# Mutations in a minibinder against an ArsR/SmtB family transcription factor

A proline, whose nonpolar ring offers no hydrogen-bond donor, stands near the start of a helix in an otherwise largely polar and basic site. The target is a metalloregulator of the ArsR/SmtB transcription factor family from Spirochaetota, and the binder is a helical protein of 89 residues.

Target sequence: MDFETEDECKILIIHEDRVIKARRDMPDEKLLQKAGDFFKALSDPARIKIVNALSSTEMCVCDLTAVLNMNQPAVSQHLRTLKQAGIVTFRKDGKVVYYSLHDEETKSIHEKVMRHINAEKE

Starting binder: QRTFKNPEELRNFLEEKMEEFFREVMRREDDEEGDSVLYHELMDMLYDEVEEDPHAKELMDKLVEDEEFVRLLRRFMERLRRERRRRRQ

Every binding outcome here, like every structure, comes from computation rather than measurement. Each design is compared with the reference, the best binder up to that point.

## 1. Ser36Asn + Asp44Glu

If we introduce Ser36Asn + Asp44Glu, we see tighter predicted binding. The starting binder has no reliable placement, whereas this one docks through its second helix. Asn36 rests against target Val96 and hydrogen-bonds to the Val97 backbone, while Glu44 forms salt bridges with target Arg80 and Lys83. Longer side chains may help at either position. Both mutations enter the reference.

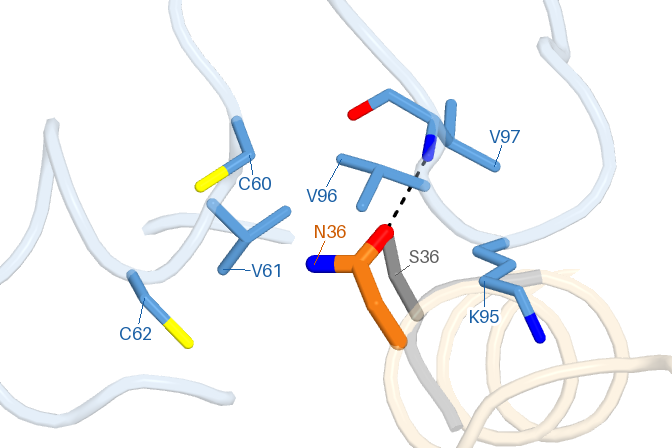
Ser36Asn, with the old side chain gray, the new one orange, and target residues including Val96 and Val97 blue. The close-ups each come from a single predicted structure, whose polar contacts are dashed; the text goes by what most predictions agree on, which may be fewer bonds.

## 2. Asn36Tyr + Leu73Asn

In summary, Asn36Tyr + Leu73Asn is a predicted neutral change. The binder shifts, and residue 36 trades target Val96 and Val97 for Cys62 and Gln72. Binder Asn73 touches target Pro73, as the leucine does. New contacts may offset lost ones, and the reference stands.

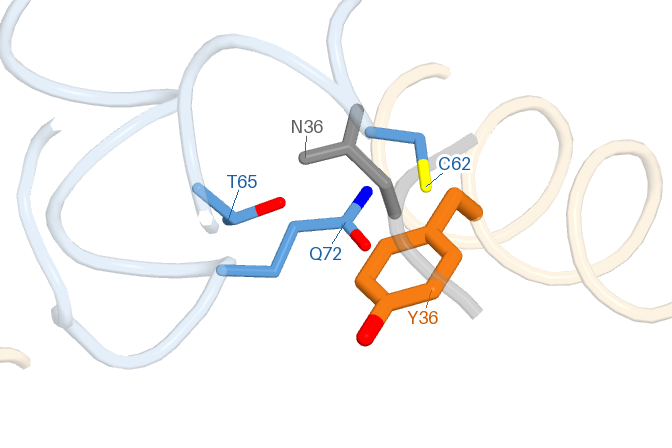
Asn36Tyr near target Cys62, Thr65 and Gln72, with the old binder overlaid on the new pose.

## 3. Glu33Gln

The computed outcome of Glu33Gln is no real change in binding. Charged or neutral, this binder loop residue only grazes target Gly94, so its charge appears unimportant. The mutation is not kept.

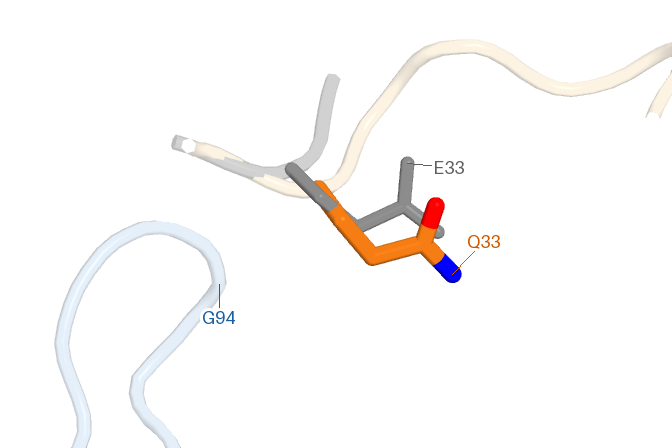
Glu33Gln near target Gly94.

## 4. Asn36Tyr + Glu51Val

According to the prediction, Asn36Tyr + Glu51Val makes the binder far worse at holding the target, with no dependable docking. In the reference, Glu51 pairs with target Arg80 and hydrogen-bonds to Gln84, which a valine side chain cannot do. Since design 2 tolerates Tyr36, suspicion falls on Glu51Val, although it is not isolated.

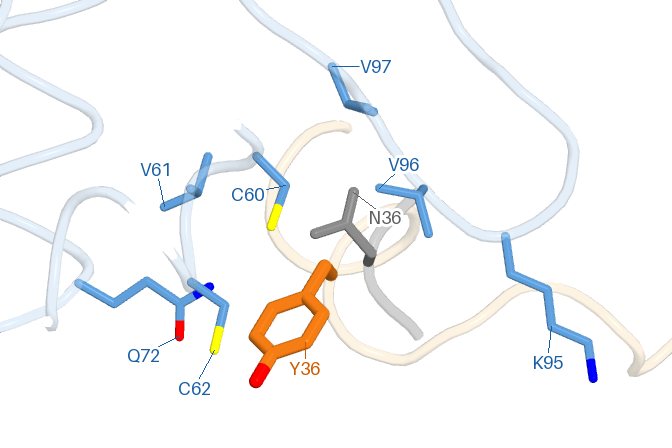
Asn36Tyr with target residues including Cys62, Gln72, Val96 and Val97.

## 5. Tyr47Asp + Asp48Tyr

If we introduce Tyr47Asp + Asp48Tyr, we see looser predicted binding, and the placement becomes uncertain. In the reference, Tyr47 lies against target Gln77 and Arg80, and Asp48 forms a salt bridge with that arginine. The swap preserves composition, suggesting that the positions of ring and charge matter.

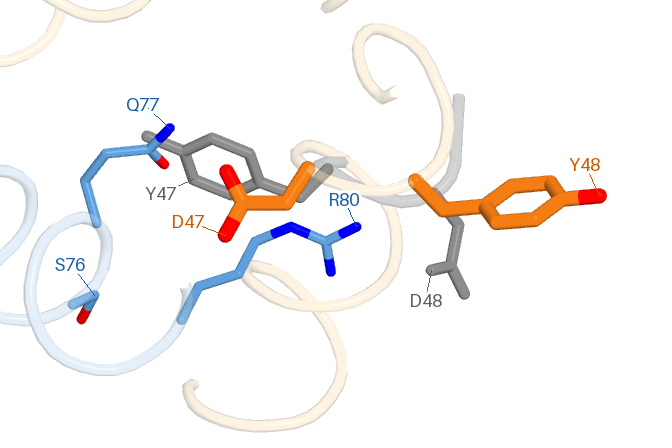
Tyr47Asp + Asp48Tyr near target Ser76, Gln77 and Arg80.

## 6. Leu73Glu

Leu73Glu amounts to a large predicted setback, leaving no credible bound arrangement. Leu73, in the binder's fourth helix, normally meets target Pro73. Neutral asparagine is tolerated in design 2, so the likely problem is a negative charge in nonpolar surroundings.

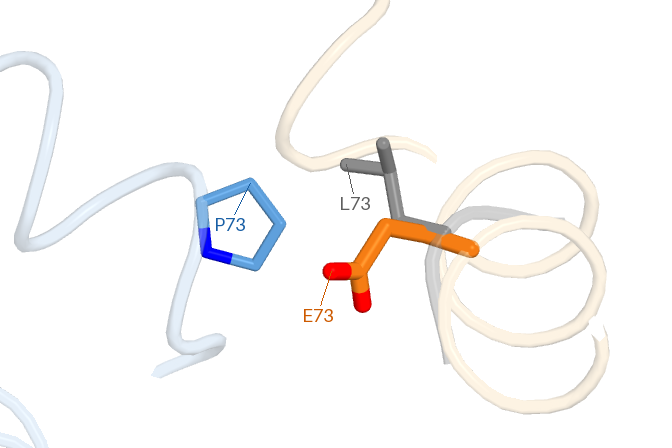
Leu73Glu near target Pro73, with the variant overlaid on the earlier pose.

## 7. Met43His + Val64Ser

The modelled outcome of Met43His + Val64Ser is a loss of binding, without a well-defined complex. In the reference, Met43 covers target Pro73 and Ser76, while Val64, from the third helix, meets target Pro73, Ala74 and Gln77. Both replacements are more polar, and either could weaken the hydrophobic cover around the proline.

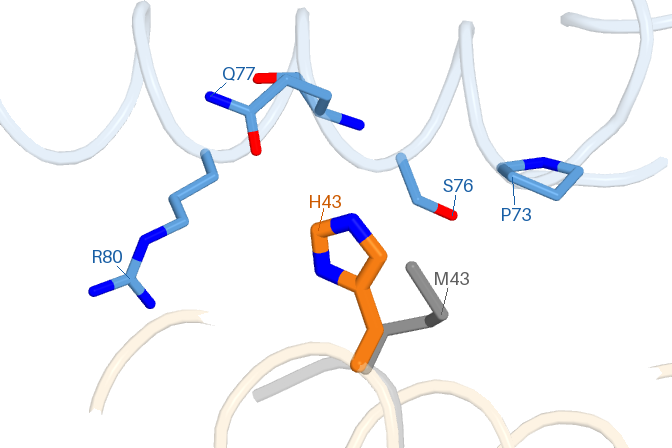
Met43His near target Pro73, Ser76, Gln77 and Arg80.

## 8. Val37Glu + Val64Leu

According to the prediction, Val37Glu + Val64Leu leaves the binder far worse at holding the target, and it cannot be placed reliably. The reference's Val37 nestles against target Lys92, Lys95 and Val96. Charge there, extra bulk at binder position 64, or both may disrupt the fit.

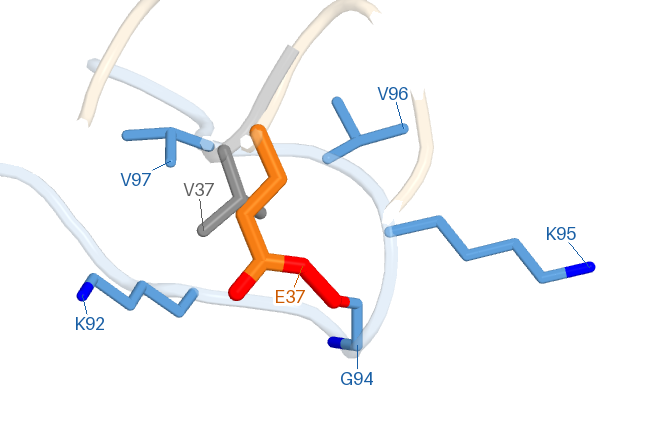
Val37Glu with target residues including Lys92, Lys95 and Val96.

## 9. Tyr47Leu

If we introduce Tyr47Leu, we see much tighter predicted binding. Leucine touches the same target residues as tyrosine, Gln77 and Arg80. Elsewhere, binder Glu65 gains a hydrogen bond to target Asn71, and binder Asp61 stops packing against target Gln77. These changes do not readily explain so large a gain, though a wholly nonpolar side chain may better suit the aliphatic stems of the glutamine and arginine. This design becomes the reference.

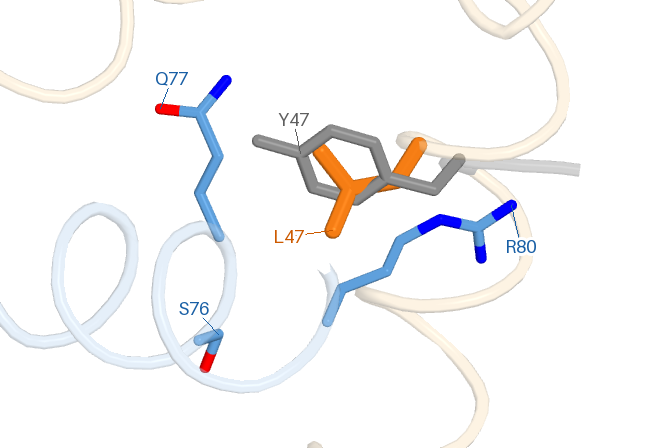
Tyr47Leu near target Ser76, Gln77 and Arg80.

## 10. Val37Glu + Glu44Asp

In summary, Val37Glu + Glu44Asp is a predicted setback. Glu37 gains a salt bridge to target Lys92 and a backbone hydrogen bond with Lys95, but loses valine's packing against Lys95 and Val96. Binder Asp44 still pairs with target Arg80. Lost packing or the shorter acid may be responsible; an added salt bridge does not guarantee improvement.

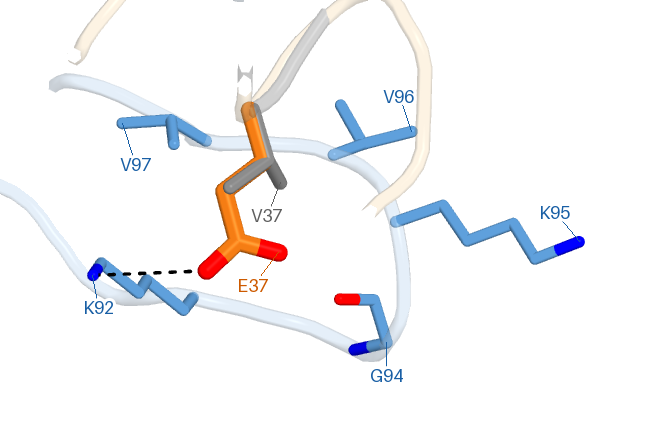
Val37Glu with target residues including Lys92, Lys95 and Val97.

## 11. Glu32Asp + Asp61Ser

The computed outcome of Glu32Asp + Asp61Ser is essentially unchanged binding. Binder residue 32 loses its backbone hydrogen bond to target Lys95, while Ser61 preserves the hydrogen bond to target Gln77. Neither that loop bond nor the charge at 61 seems essential. The reference stands.

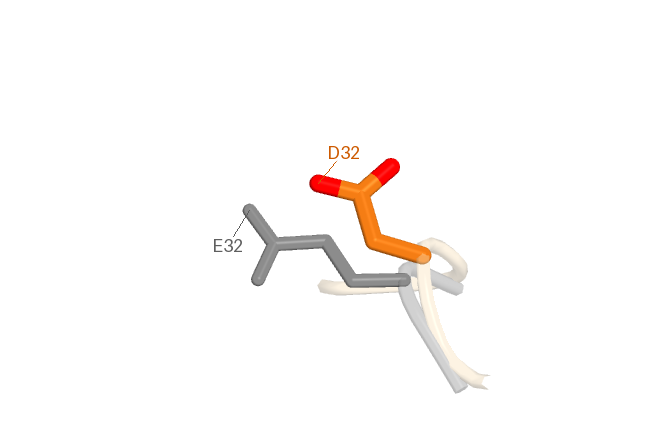
Glu32Asp, with no target residue near enough to be drawn.

## 12. Val70Leu

According to the prediction, Val70Leu makes the binder worse at holding the target. Both side chains contact target Asn71 and Pro73. The bond from binder Glu32 to target Lys95 disappears, but design 11 tolerates that loss, so the contacts leave the result unexplained. Compact valine may simply fit better.

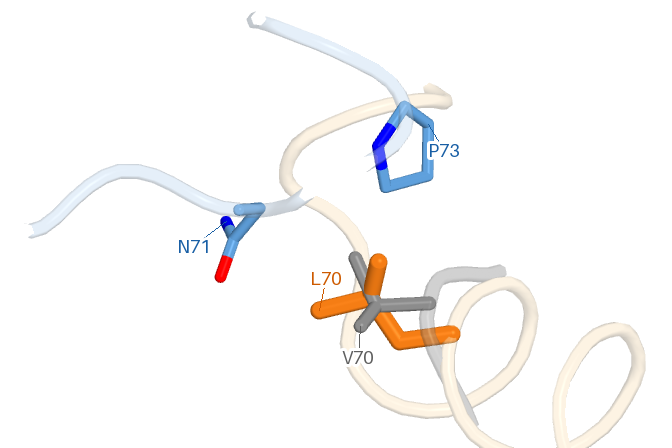
Val70Leu near target Asn71 and Pro73.

## 13. Leu73Val

If we introduce Leu73Val, predicted binding holds steady. The shorter side chain no longer reaches target Pro73 consistently, and binder Glu32 loses its bond to target Lys95. Binder Tyr39, however, gains hydrogen bonds to target Ser76 and the Gln72 backbone, which may compensate. The reference keeps leucine.

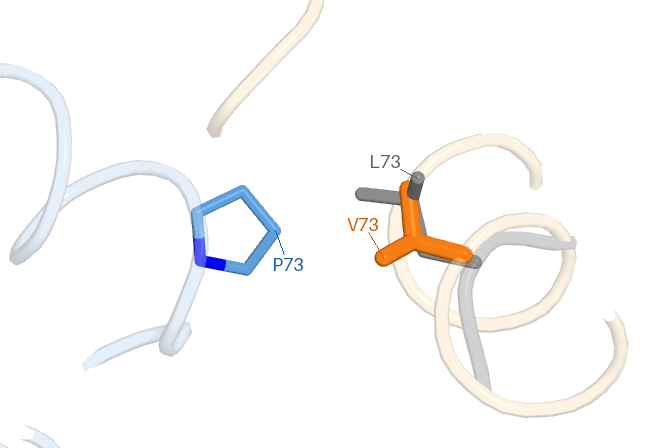
Leu73Val near target Pro73.

## 14. His40Glu

His40Glu amounts to a predicted neutral change. Glutamate retains histidine's contact with target Val97 and its hydrogen bond to Tyr99, while packing moves from target Phe90 to Tyr99. Either polar side chain appears adequate, and the reference is unchanged.

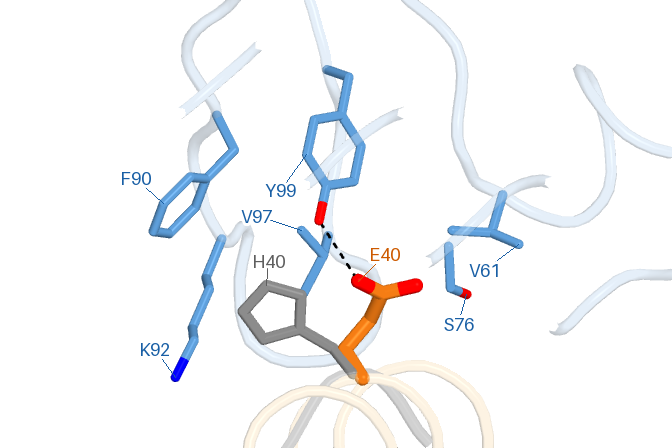
His40Glu with target residues including Phe90, Val97 and Tyr99.

## 15. His40Glu + Leu47Phe

The modelled outcome of His40Glu + Leu47Phe is a gain in binding. Phe47 keeps leucine's contacts with target Gln77 and Arg80 and also reaches Ser76, to which binder Tyr39 now hydrogen-bonds. Because His40Glu alone is neutral, the gain probably comes from Phe47, at least alongside Glu40. Its ring may offer a broader surface than leucine without the cost of tyrosine's hydroxyl. Both mutations enter the reference.

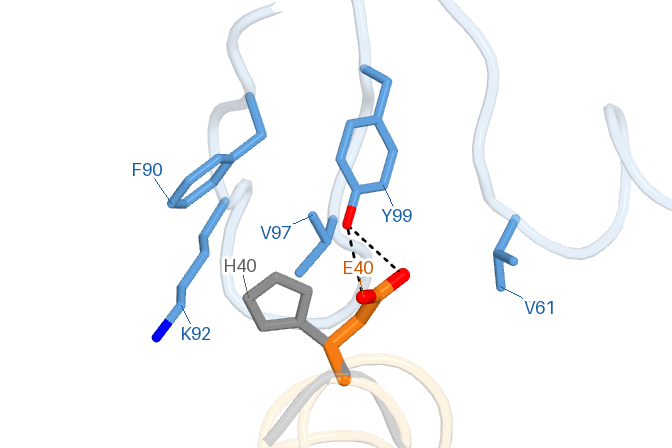
His40Glu with target residues including Val61, Val97 and Tyr99.

## 16. Met43Glu

According to the prediction, Met43Glu makes the binder far worse at holding the target. Packing against target Pro73 and Ser76 gives way to a hydrogen bond with Ser76. Binder Asn36 also loses target Val96 and Val97, and binder Tyr39 loses target Val61, although binder Glu67 gains a bond to target Asn71. Burying a charge in place of methionine probably unsettles the second helix's fit.

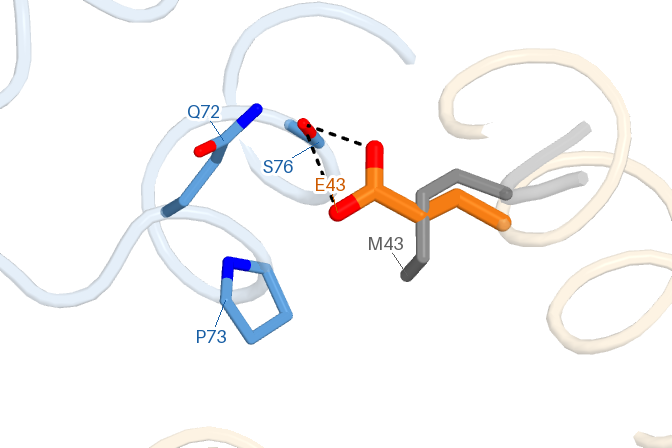
Met43Glu near target Gln72, Pro73 and Ser76.

## Final design and target preferences

Design 15 is the best overall, with predicted binding far better than at the start. It carries Ser36Asn + His40Glu + Asp44Glu + Tyr47Phe.

Final binder: QRTFKNPEELRNFLEEKMEEFFREVMRREDDEEGDNVLYEELMEMLFDEVEEDPHAKELMDKLVEDEEFVRLLRRFMERLRRERRRRRQ

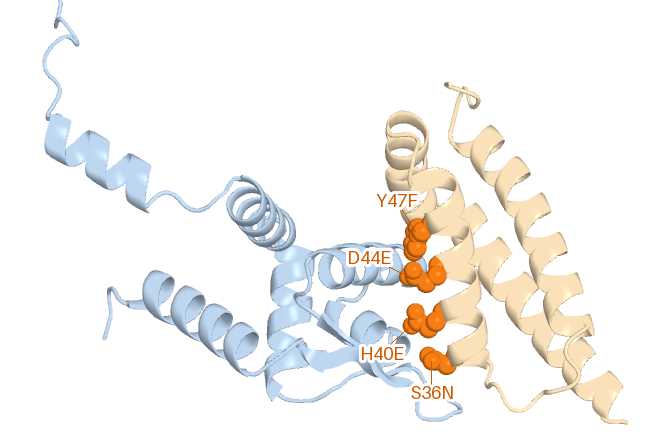
The final complex, with the target pale blue, the binder pale orange, and side chains that differ from the start as orange spheres.

The predictions favor a binder whose second helix carries most of the interface. Position 47 does best with a large nonpolar side chain against target Ser76, Gln77 and Arg80. Nearby, the binder's acids at 44, 48 and 51 surround target Arg80 and reach Lys83 and Gln84. Binder Asn36 and Val37 hold the target loop around Val96, although these two and the acids are tested only in paired mutations. Position 40 accepts histidine or glutamate as a partner for target Tyr99, and loop positions 32 and 33 tolerate conservative changes.

Around target Pro73, the predictions favor a hydrophobic cover of binder Met43, Val64 and Val70, with an uncharged residue at 73. They disfavor negative charge at binder positions 43 and 73, extra bulk at 70, and probably polar groups at 47 or charge at 37.